The target is subunit A of DNA gyrase, the enzyme that supercoils bacterial DNA. It comes from Nocardioides, and the sequence used here may cover just one domain. The site is a helical surface where nonpolar side chains lie among glutamines and charged residues.

Target sequence: MTFGRSVNDVRNDLRNAQEYIQVIEAILVAANDAHGVLDVVLLASGQPAARRALEEQYGLTEMQATAVLDMQLGRLNAVDVAEFERHYQELVERVATLTAELAAR

The starting design is a 90-residue minibinder: SREEVERLERQFRRAVREHGFSPEVERLLRRFLDVLKEEAGEAREAALTLFKLFLRAVREGRPDKARDFARALARVFGAMEAAQEEREAQ

Predicted structure:
């Protein structure tokens, strides 16, 4: 790990970690209500309408709703969901560490 | 941005009304919002993200997640406060 590198390296790592948190949050939202997400998609009159409905019903950003629409359905099994939860916790800790480094500088 | 911090502050006030926090927790979170108003750049945006995740966990009744986010916020808050105090001393 290279937390002692340049400020720009820390900023890039932080941005990437924050993006990954947003993606995993979206996946976990879908995992918590997979039937509801499918109902939204099946009733939508097109992909833009499905995305907007997911944004509205689940409080997701456009990027997050896109991630839900693009995710592989097979990843919603219990083993992969547990791994997403663990990775999410690790990313939260990483964001806190990187943010603390930036604040100190 | 400042507008994002103000929106978060309104969300925080709503959470206090709907869920209630101990007076000590409420004071700490309000102090954290004040620190965020003086911070800038990616550190502020990341802290806003963690705060938003914390409030969502509270609203959803997920105390295990809320505790994890609160711990992360405490670390970030402490680092920001220390950095601000160091800048003021110089």
């Amino acid at each position: 790990m290279t937390f002692g590198r340049s400020v720009n390296d820390v900023r890039n790592d932080l941005r990437n970690a924050q993006e990954y948190i947003q993606v995993i949050e979206a996946i976990l939202v879908a995992a918590n209500d997979a039937h509801g997400v499918l109902d939204v998609v099946l009733l939508a009159s097109g992909q833009p309408a499905a995305r907007r409905a997911l944004e509205e019903q689940y409080g997701l950003t456009e990027m997050q709703a896109t991630a839900v629409l693009d995710m592989q359905l097979g990843r919603l099994n219990a083993v992969d969901v547990a791994e997403f939860e663990r990775h999410y916790q690790e990313l939260v800790e990483r964001v806190a560490t990187l943010t603390a480094e930036l604040a100190a500088r | 941005s400042r507008e994002e911090v103000e929106r978060l502050e309104r969300q925080f006030r709503r959470a206090v009304r709907e869920h209630g926090f101990s007076p000590e927790v409420e004071r700490l979170l309000r102090r954290f919002l004040d620190v965020l108003k003086e911070e800038a750049g990616e550190a502020r945006e990341a802290a806003l993200t963690l705060f938003k995740l914390f409030l969502r966990a509270v609203r959803e009744g997920r105390p295990d997640k809320a505790r994890d986010f609160a711990r992360a916020l405490a670390r970030v808050f402490g680092a920001m406060e220390a950095a601000q105090e160091e800048r003021e001393a110089q």

All structures and binding effects described here are computed predictions, with no measurement behind them.

The binder meets the site with helices 3 and 4. Its A46, L50, F69 and V76 rest against a nonpolar stretch of the target that includes L14, Y88, V92, V95 and A96. Its E42, R56, K65 and R75 form salt bridges with target R11, E25, E85 and E93, respectively. Every substitution is made in the binder, and each design is compared with the baseline, meaning the best design so far.

A46→L, in helix 3, sends computed binding sharply down. The alanine sits against target L14 and T99, and with leucine the binder cannot be placed reliably on the target. A branched, nonpolar side chain may fit poorly where a methyl group lay. The starting design remains the baseline.

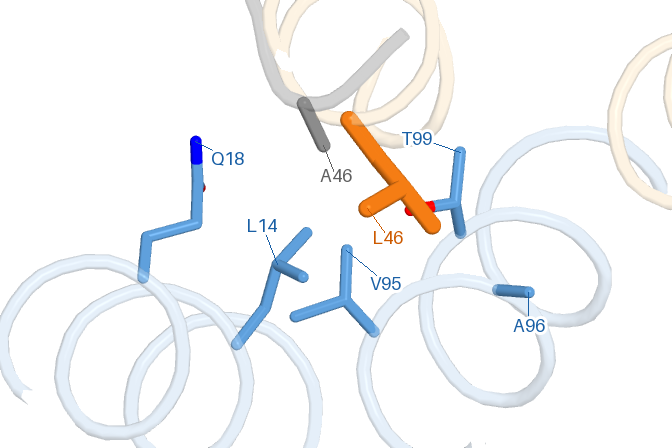
A46→L laid onto the earlier pose near target L14 and T99, with the old side chain gray, the new one orange and target residues blue. Only one of the repeated predictions is pictured each time, with dashes for its possible hydrogen bonds; the text follows the consensus of the predictions, so the two can differ.

With T49→F, one turn along the helix, the design is predicted to bind far better. Threonine makes a hydrogen bond to target Q18, whereas phenylalanine lies across Q18, I21 and Q22, and binder L50 gains contact with target A96. The ring probably buries more surface: even glutamine offers methylene groups and a flat amide to pack against. This design becomes the baseline.

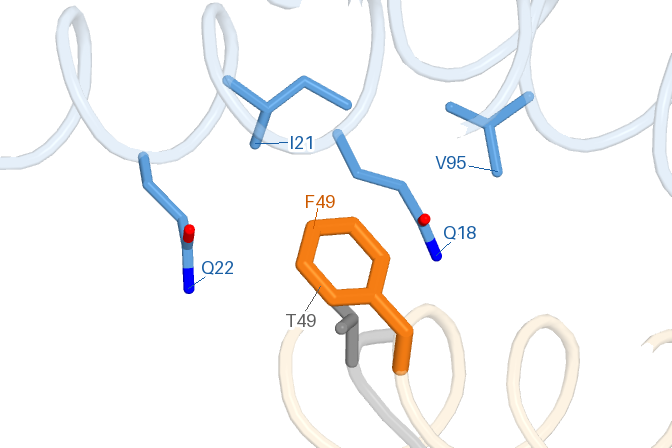
T49→F with target Q18, I21 and Q22.

R62→N, in a loop, leaves computed binding about the same. The arginine only grazes target E85, so little seems to be lost when asparagine finds no lasting partner. Binder K65 picks up contact with target Y88, but the substitution is not kept.

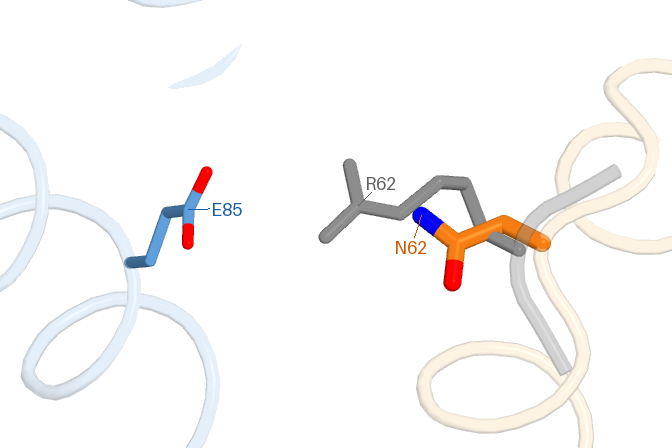
R62→N beside target E85.

L53→W/F69→H/R71→H is expected to hurt a great deal. In helix 3, tryptophan extends leucine's contact with target I21 to Q22 and E25. In helix 4, H69 still touches target Y88 and V92 and adds a hydrogen bond to Y88, while H71 loses the arginine's salt bridge to target E93. Binder E60 also comes near the like-charged target E25. Repulsion, the lost bridge or the more polar ring at 69 could each contribute, and the baseline stays.

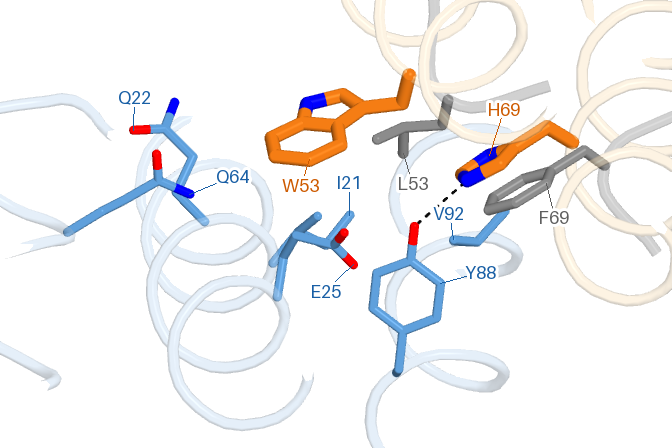
L53→W/F69→H with target I21, Q22, E25, Y88 and V92.

Computed binding goes down with F49→S. Serine just brushes target Q18, where the ring covers Q18, I21 and Q22. This supports the idea that broad packing is what phenylalanine supplies, and F49 is retained.

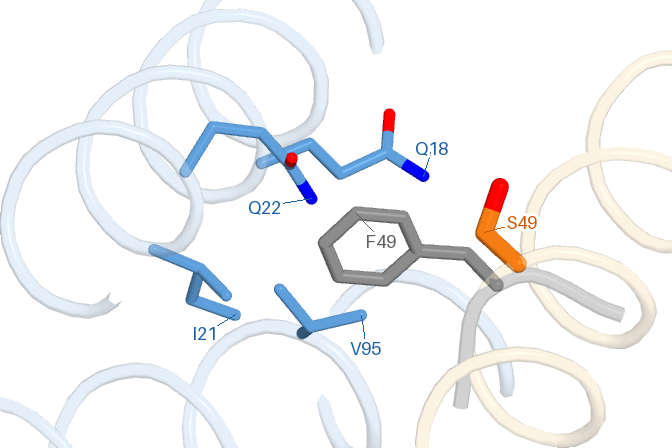
F49→S facing target Q18, I21 and Q22.

The design L50→M/F69→W/A79→Y is predicted to bind far worse. In the baseline, L50 meets target V95 and A96, F69 meets target Y88 and V92, and A79 meets target A100. Each replacement is longer or bulkier, so crowding is plausible, but there is no dependable model of the complex in which to locate it. None is carried forward.

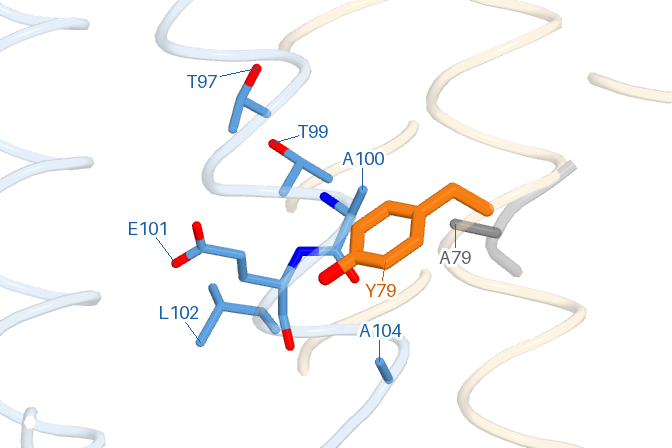
A79→Y laid onto the earlier pose, near target T97, A100 and E101.

R56→G/A72→Q/A83→L also lowers computed binding steeply. In helix 4, faint alanine contacts become fuller ones, with Q72 on target E93 and A96 and L83 on target A103. However, glycine gives up the salt bridge from helix 3 to target E25, and binder R75 loses its bridge to target E93. These losses, along with glycine's tendency to loosen helices, may outweigh the added packing. The baseline is unchanged.

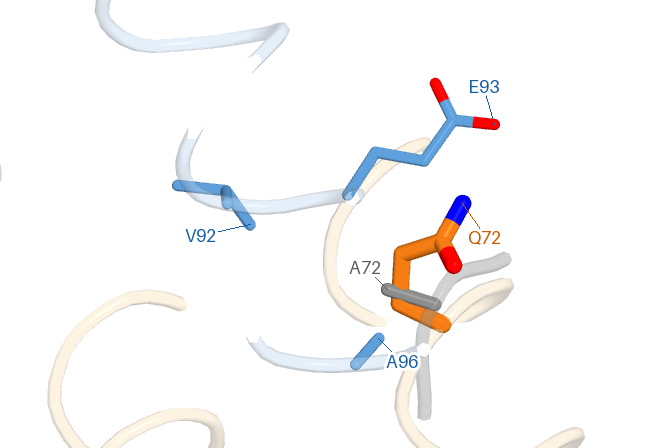
A72→Q with target V92, E93 and A96.

V76→E, in helix 4, is expected to hurt badly. Valine nestles against target A96 and T99, and the glutamate design has no convincing binding position. The likely cost is stripping water from a carboxylate with no positive partner to compensate. Valine stays.

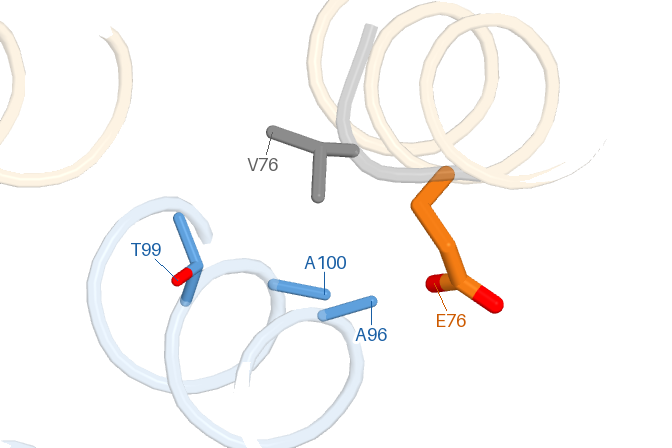
V76→E laid onto the earlier pose, beside target A96, T99 and A100.

With A46→V, computed binding goes far down. Valine touches target L14 and T99 just as alanine does, but the surroundings change. Binder A43 and L50 lose target A103 and A96, respectively, while binder K65 and R75 gain target Y88 and A96. The branched side chain may nudge helix 3 out of its seat, and it is not kept.

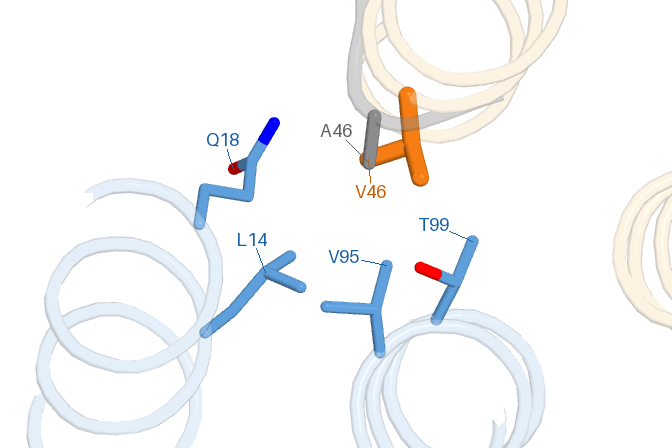
A46→V among target L14, Q18, V95 and T99.

The design carrying E42→S, in helix 3, is predicted to bind much worse. Serine still touches target R11 and forms a hydrogen bond with it, but glutamate's salt bridge is gone. A neutral hydrogen bond appears to be a poor replacement for this charge pair, so E42 remains.

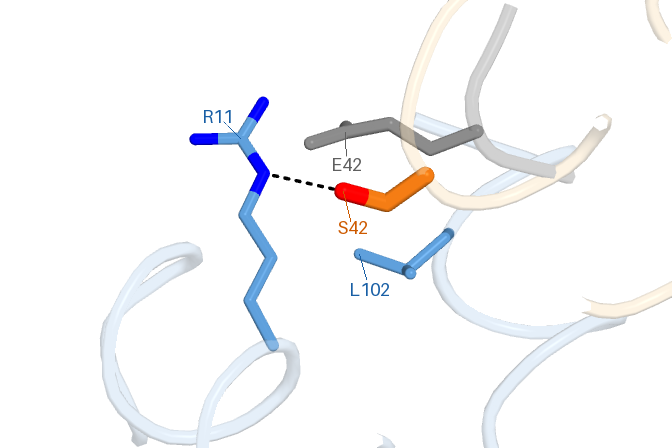
E42→S with target R11 and L102.

A46→N makes no appreciable difference to computed binding. Asparagine keeps target L14 and trades contact with T99 for a hydrogen bond to R15. Binder E42 gains a salt bridge to target R15 and binder F49 reaches target V95, while binder A43 loses target A103. Size alone therefore cannot explain position 46: asparagine may offset its bulk through polar contacts that leucine and valine cannot make. The baseline keeps alanine.

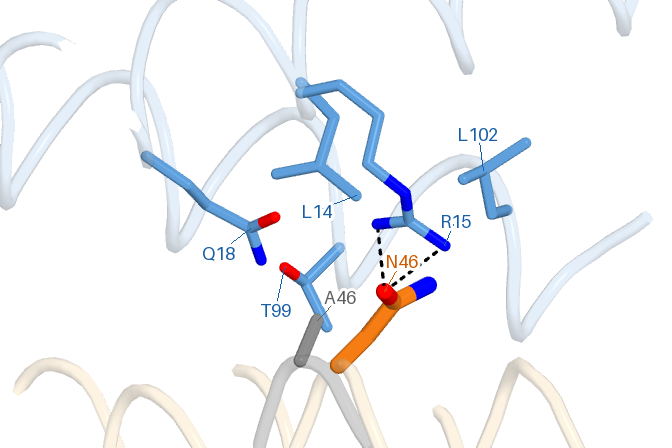
A46→N with target L14, R15 and T99.

E42→D/F49→L/L53→N is expected to hurt severely. Aspartate shortens the acid that pairs with target R11, leucine replaces the ring on target Q18, I21 and Q22, and asparagine puts a polar group where L53 meets target I21. The resulting complex is too uncertain to show which change matters, and all are dropped.

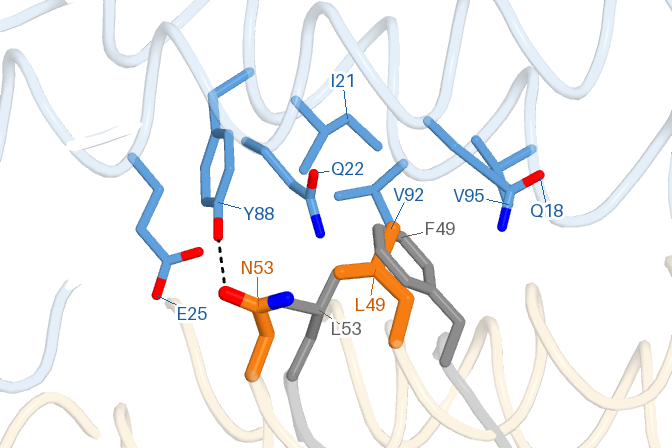
F49→L/L53→N with target Q18, I21, Q22 and E25.

Computed binding goes up with G78→E, in helix 4. Neither residue makes steady contact with the target, so the contacts do not explain the gain. One possibility is that replacing flexible glycine steadies the helix bearing binder R75, V76 and A79. The baseline now carries both F49 and E78.

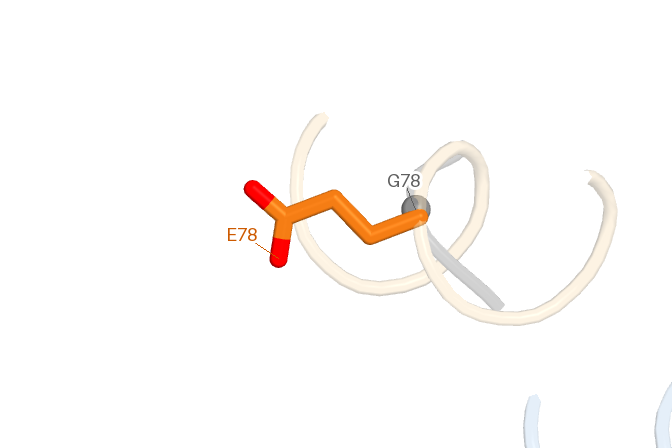
G78→E, with no target residue near enough to be drawn.

With E42→K/F49→H/M80→A, the design is predicted to bind far worse. Lysine puts a positive charge where glutamate pairs with target R11, histidine makes the ring over target Q18, I21 and Q22 more polar, and alanine replaces a methionine that only skims target A103. Charge reversal is a reasonable suspect, but it is not isolated here and no reliable pose emerges. The baseline stands.

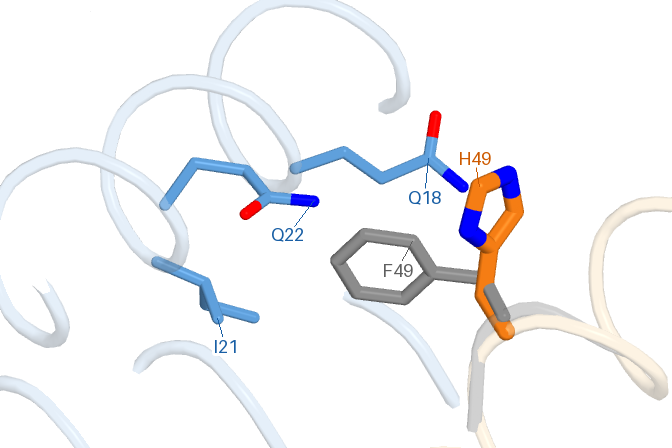
F49→H laid onto the earlier pose, facing target Q18, I21 and Q22.

R75→N, in helix 4, is expected to hurt. Arginine forms a salt bridge with target E93 and a hydrogen bond with T97, and the shorter, neutral asparagine holds neither. A new contact between binder D68 and target Q89 apparently does not make up for them, and arginine is retained.

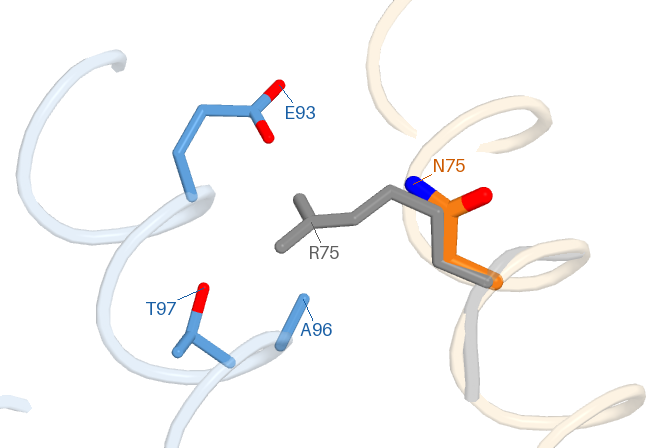
R75→N with target E93, A96 and T97.

The design A43→V/R59→A/K65→R is predicted to bind better. In helix 3, valine keeps alanine's contacts with target L102 and A103, and position 59 has no lasting partner before or after. In helix 4, R65 exchanges lysine's salt bridge to target E85 for packing against Y88 and a hydrogen bond to Q89. Binder E42, L53 and F69 gain contact with target L102, I21 and Q89, respectively, while binder A46 loses target L14. The overall fit may be closer, though no single substitution can take the credit. All three enter the baseline.

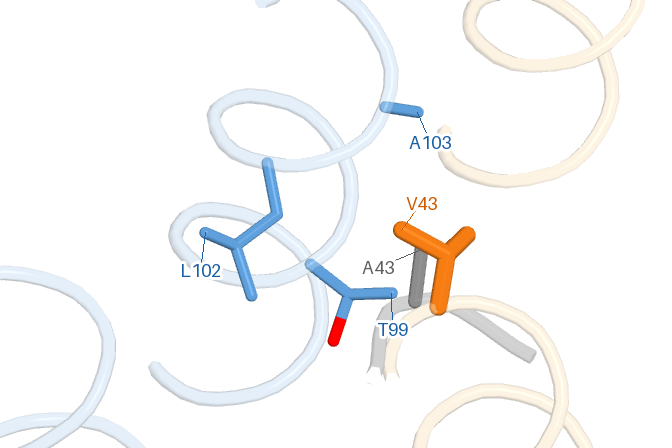
A43→V beside target T99, L102 and A103.

E42→S/D68→Y/F69→W brings a large drop in computed binding. Beforehand, E42 pairs with target R11, D68 hydrogen-bonds to target Q89, and F69 rests on target Y88, Q89 and V92. Afterward the binder shifts, and none of these positions holds a steady contact. Binder R56, R65 and R75 also lose their links to target E25, Q89 and T97. Since E42→S is very costly alone, the share due to the new rings is unclear. The design is set aside.

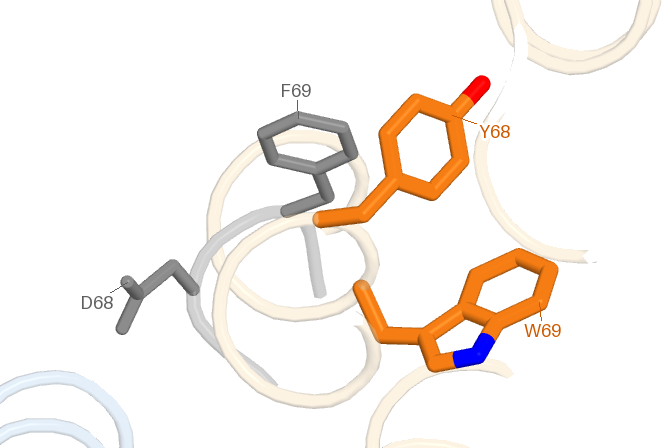
D68→Y/F69→W, with the old binder laid onto the new pose and no target residue near enough to be drawn.

With D68→H, in helix 4, the design is predicted to bind about equally well. In place of aspartate's hydrogen bond to target Q89, histidine bonds to that residue's backbone and to target E93, and lies against both. Binder R65 loses its hydrogen bond to target Q89, however, and binder F69 loses contact with it too. Gains and losses seem to cancel, and aspartate stays.

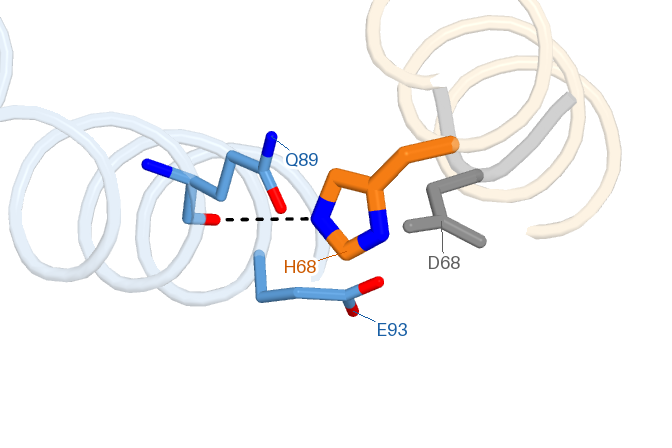
D68→H with target Q89 and E93.

The best design overall carries A43→V/T49→F/R59→A/K65→R/G78→E. It is predicted to bind far better than the starting design, and its interface is modelled with confidence.

Final sequence: SREEVERLERQFRRAVREHGFSPEVERLLRRFLDVLKEEAGEVREAALFLFKLFLRAVAEGRPDRARDFARALARVFEAMEAAQEEREAQ

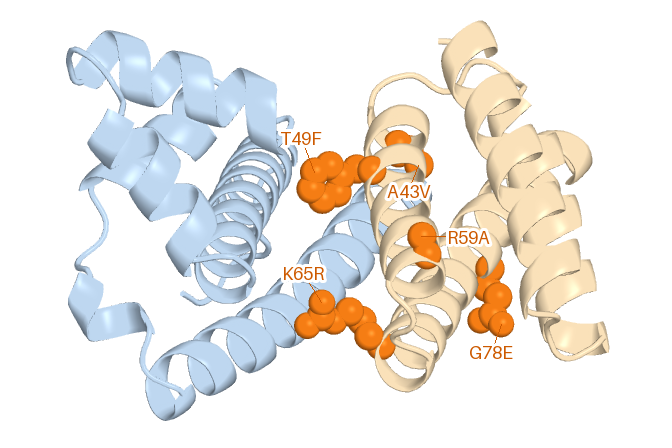
The whole final complex, with the target pale blue, the binder pale orange and side chains that differ from the start as orange spheres.

For this target, the predictions favor a pair of helices that combine close nonpolar packing with complementary charges. On binder helix 3, the clearest preferences are phenylalanine at 49, covering target Q18, I21 and Q22, and glutamate at 42, paired with target R11. Alanine suits position 46, with asparagine tolerated. On helix 4, they favor nonpolar valine at 76 against target A96 and T99, and a long, positive arginine at 75 reaching target E93 and T97. Away from the contacts, glutamate is preferred to glycine at 78.

Other features have less direct support, because they change only in combination. Binder V43, L50, L53, F69 and A79 supply further nonpolar packing, binder R56 pairs with target E25, and binder R65 engages target Y88 and Q89. Binder positions 62 and 68 make polar contacts with target E85 and Q89, but each tolerates the one replacement tried.

The predictions argue against branched nonpolar side chains at binder position 46, a negative charge at 76, a small polar residue at 49, and removing the charge at 42 or 75. They also give reason for caution about enlarging several interface residues at once, since added contacts are expected to help only when the surrounding fit survives.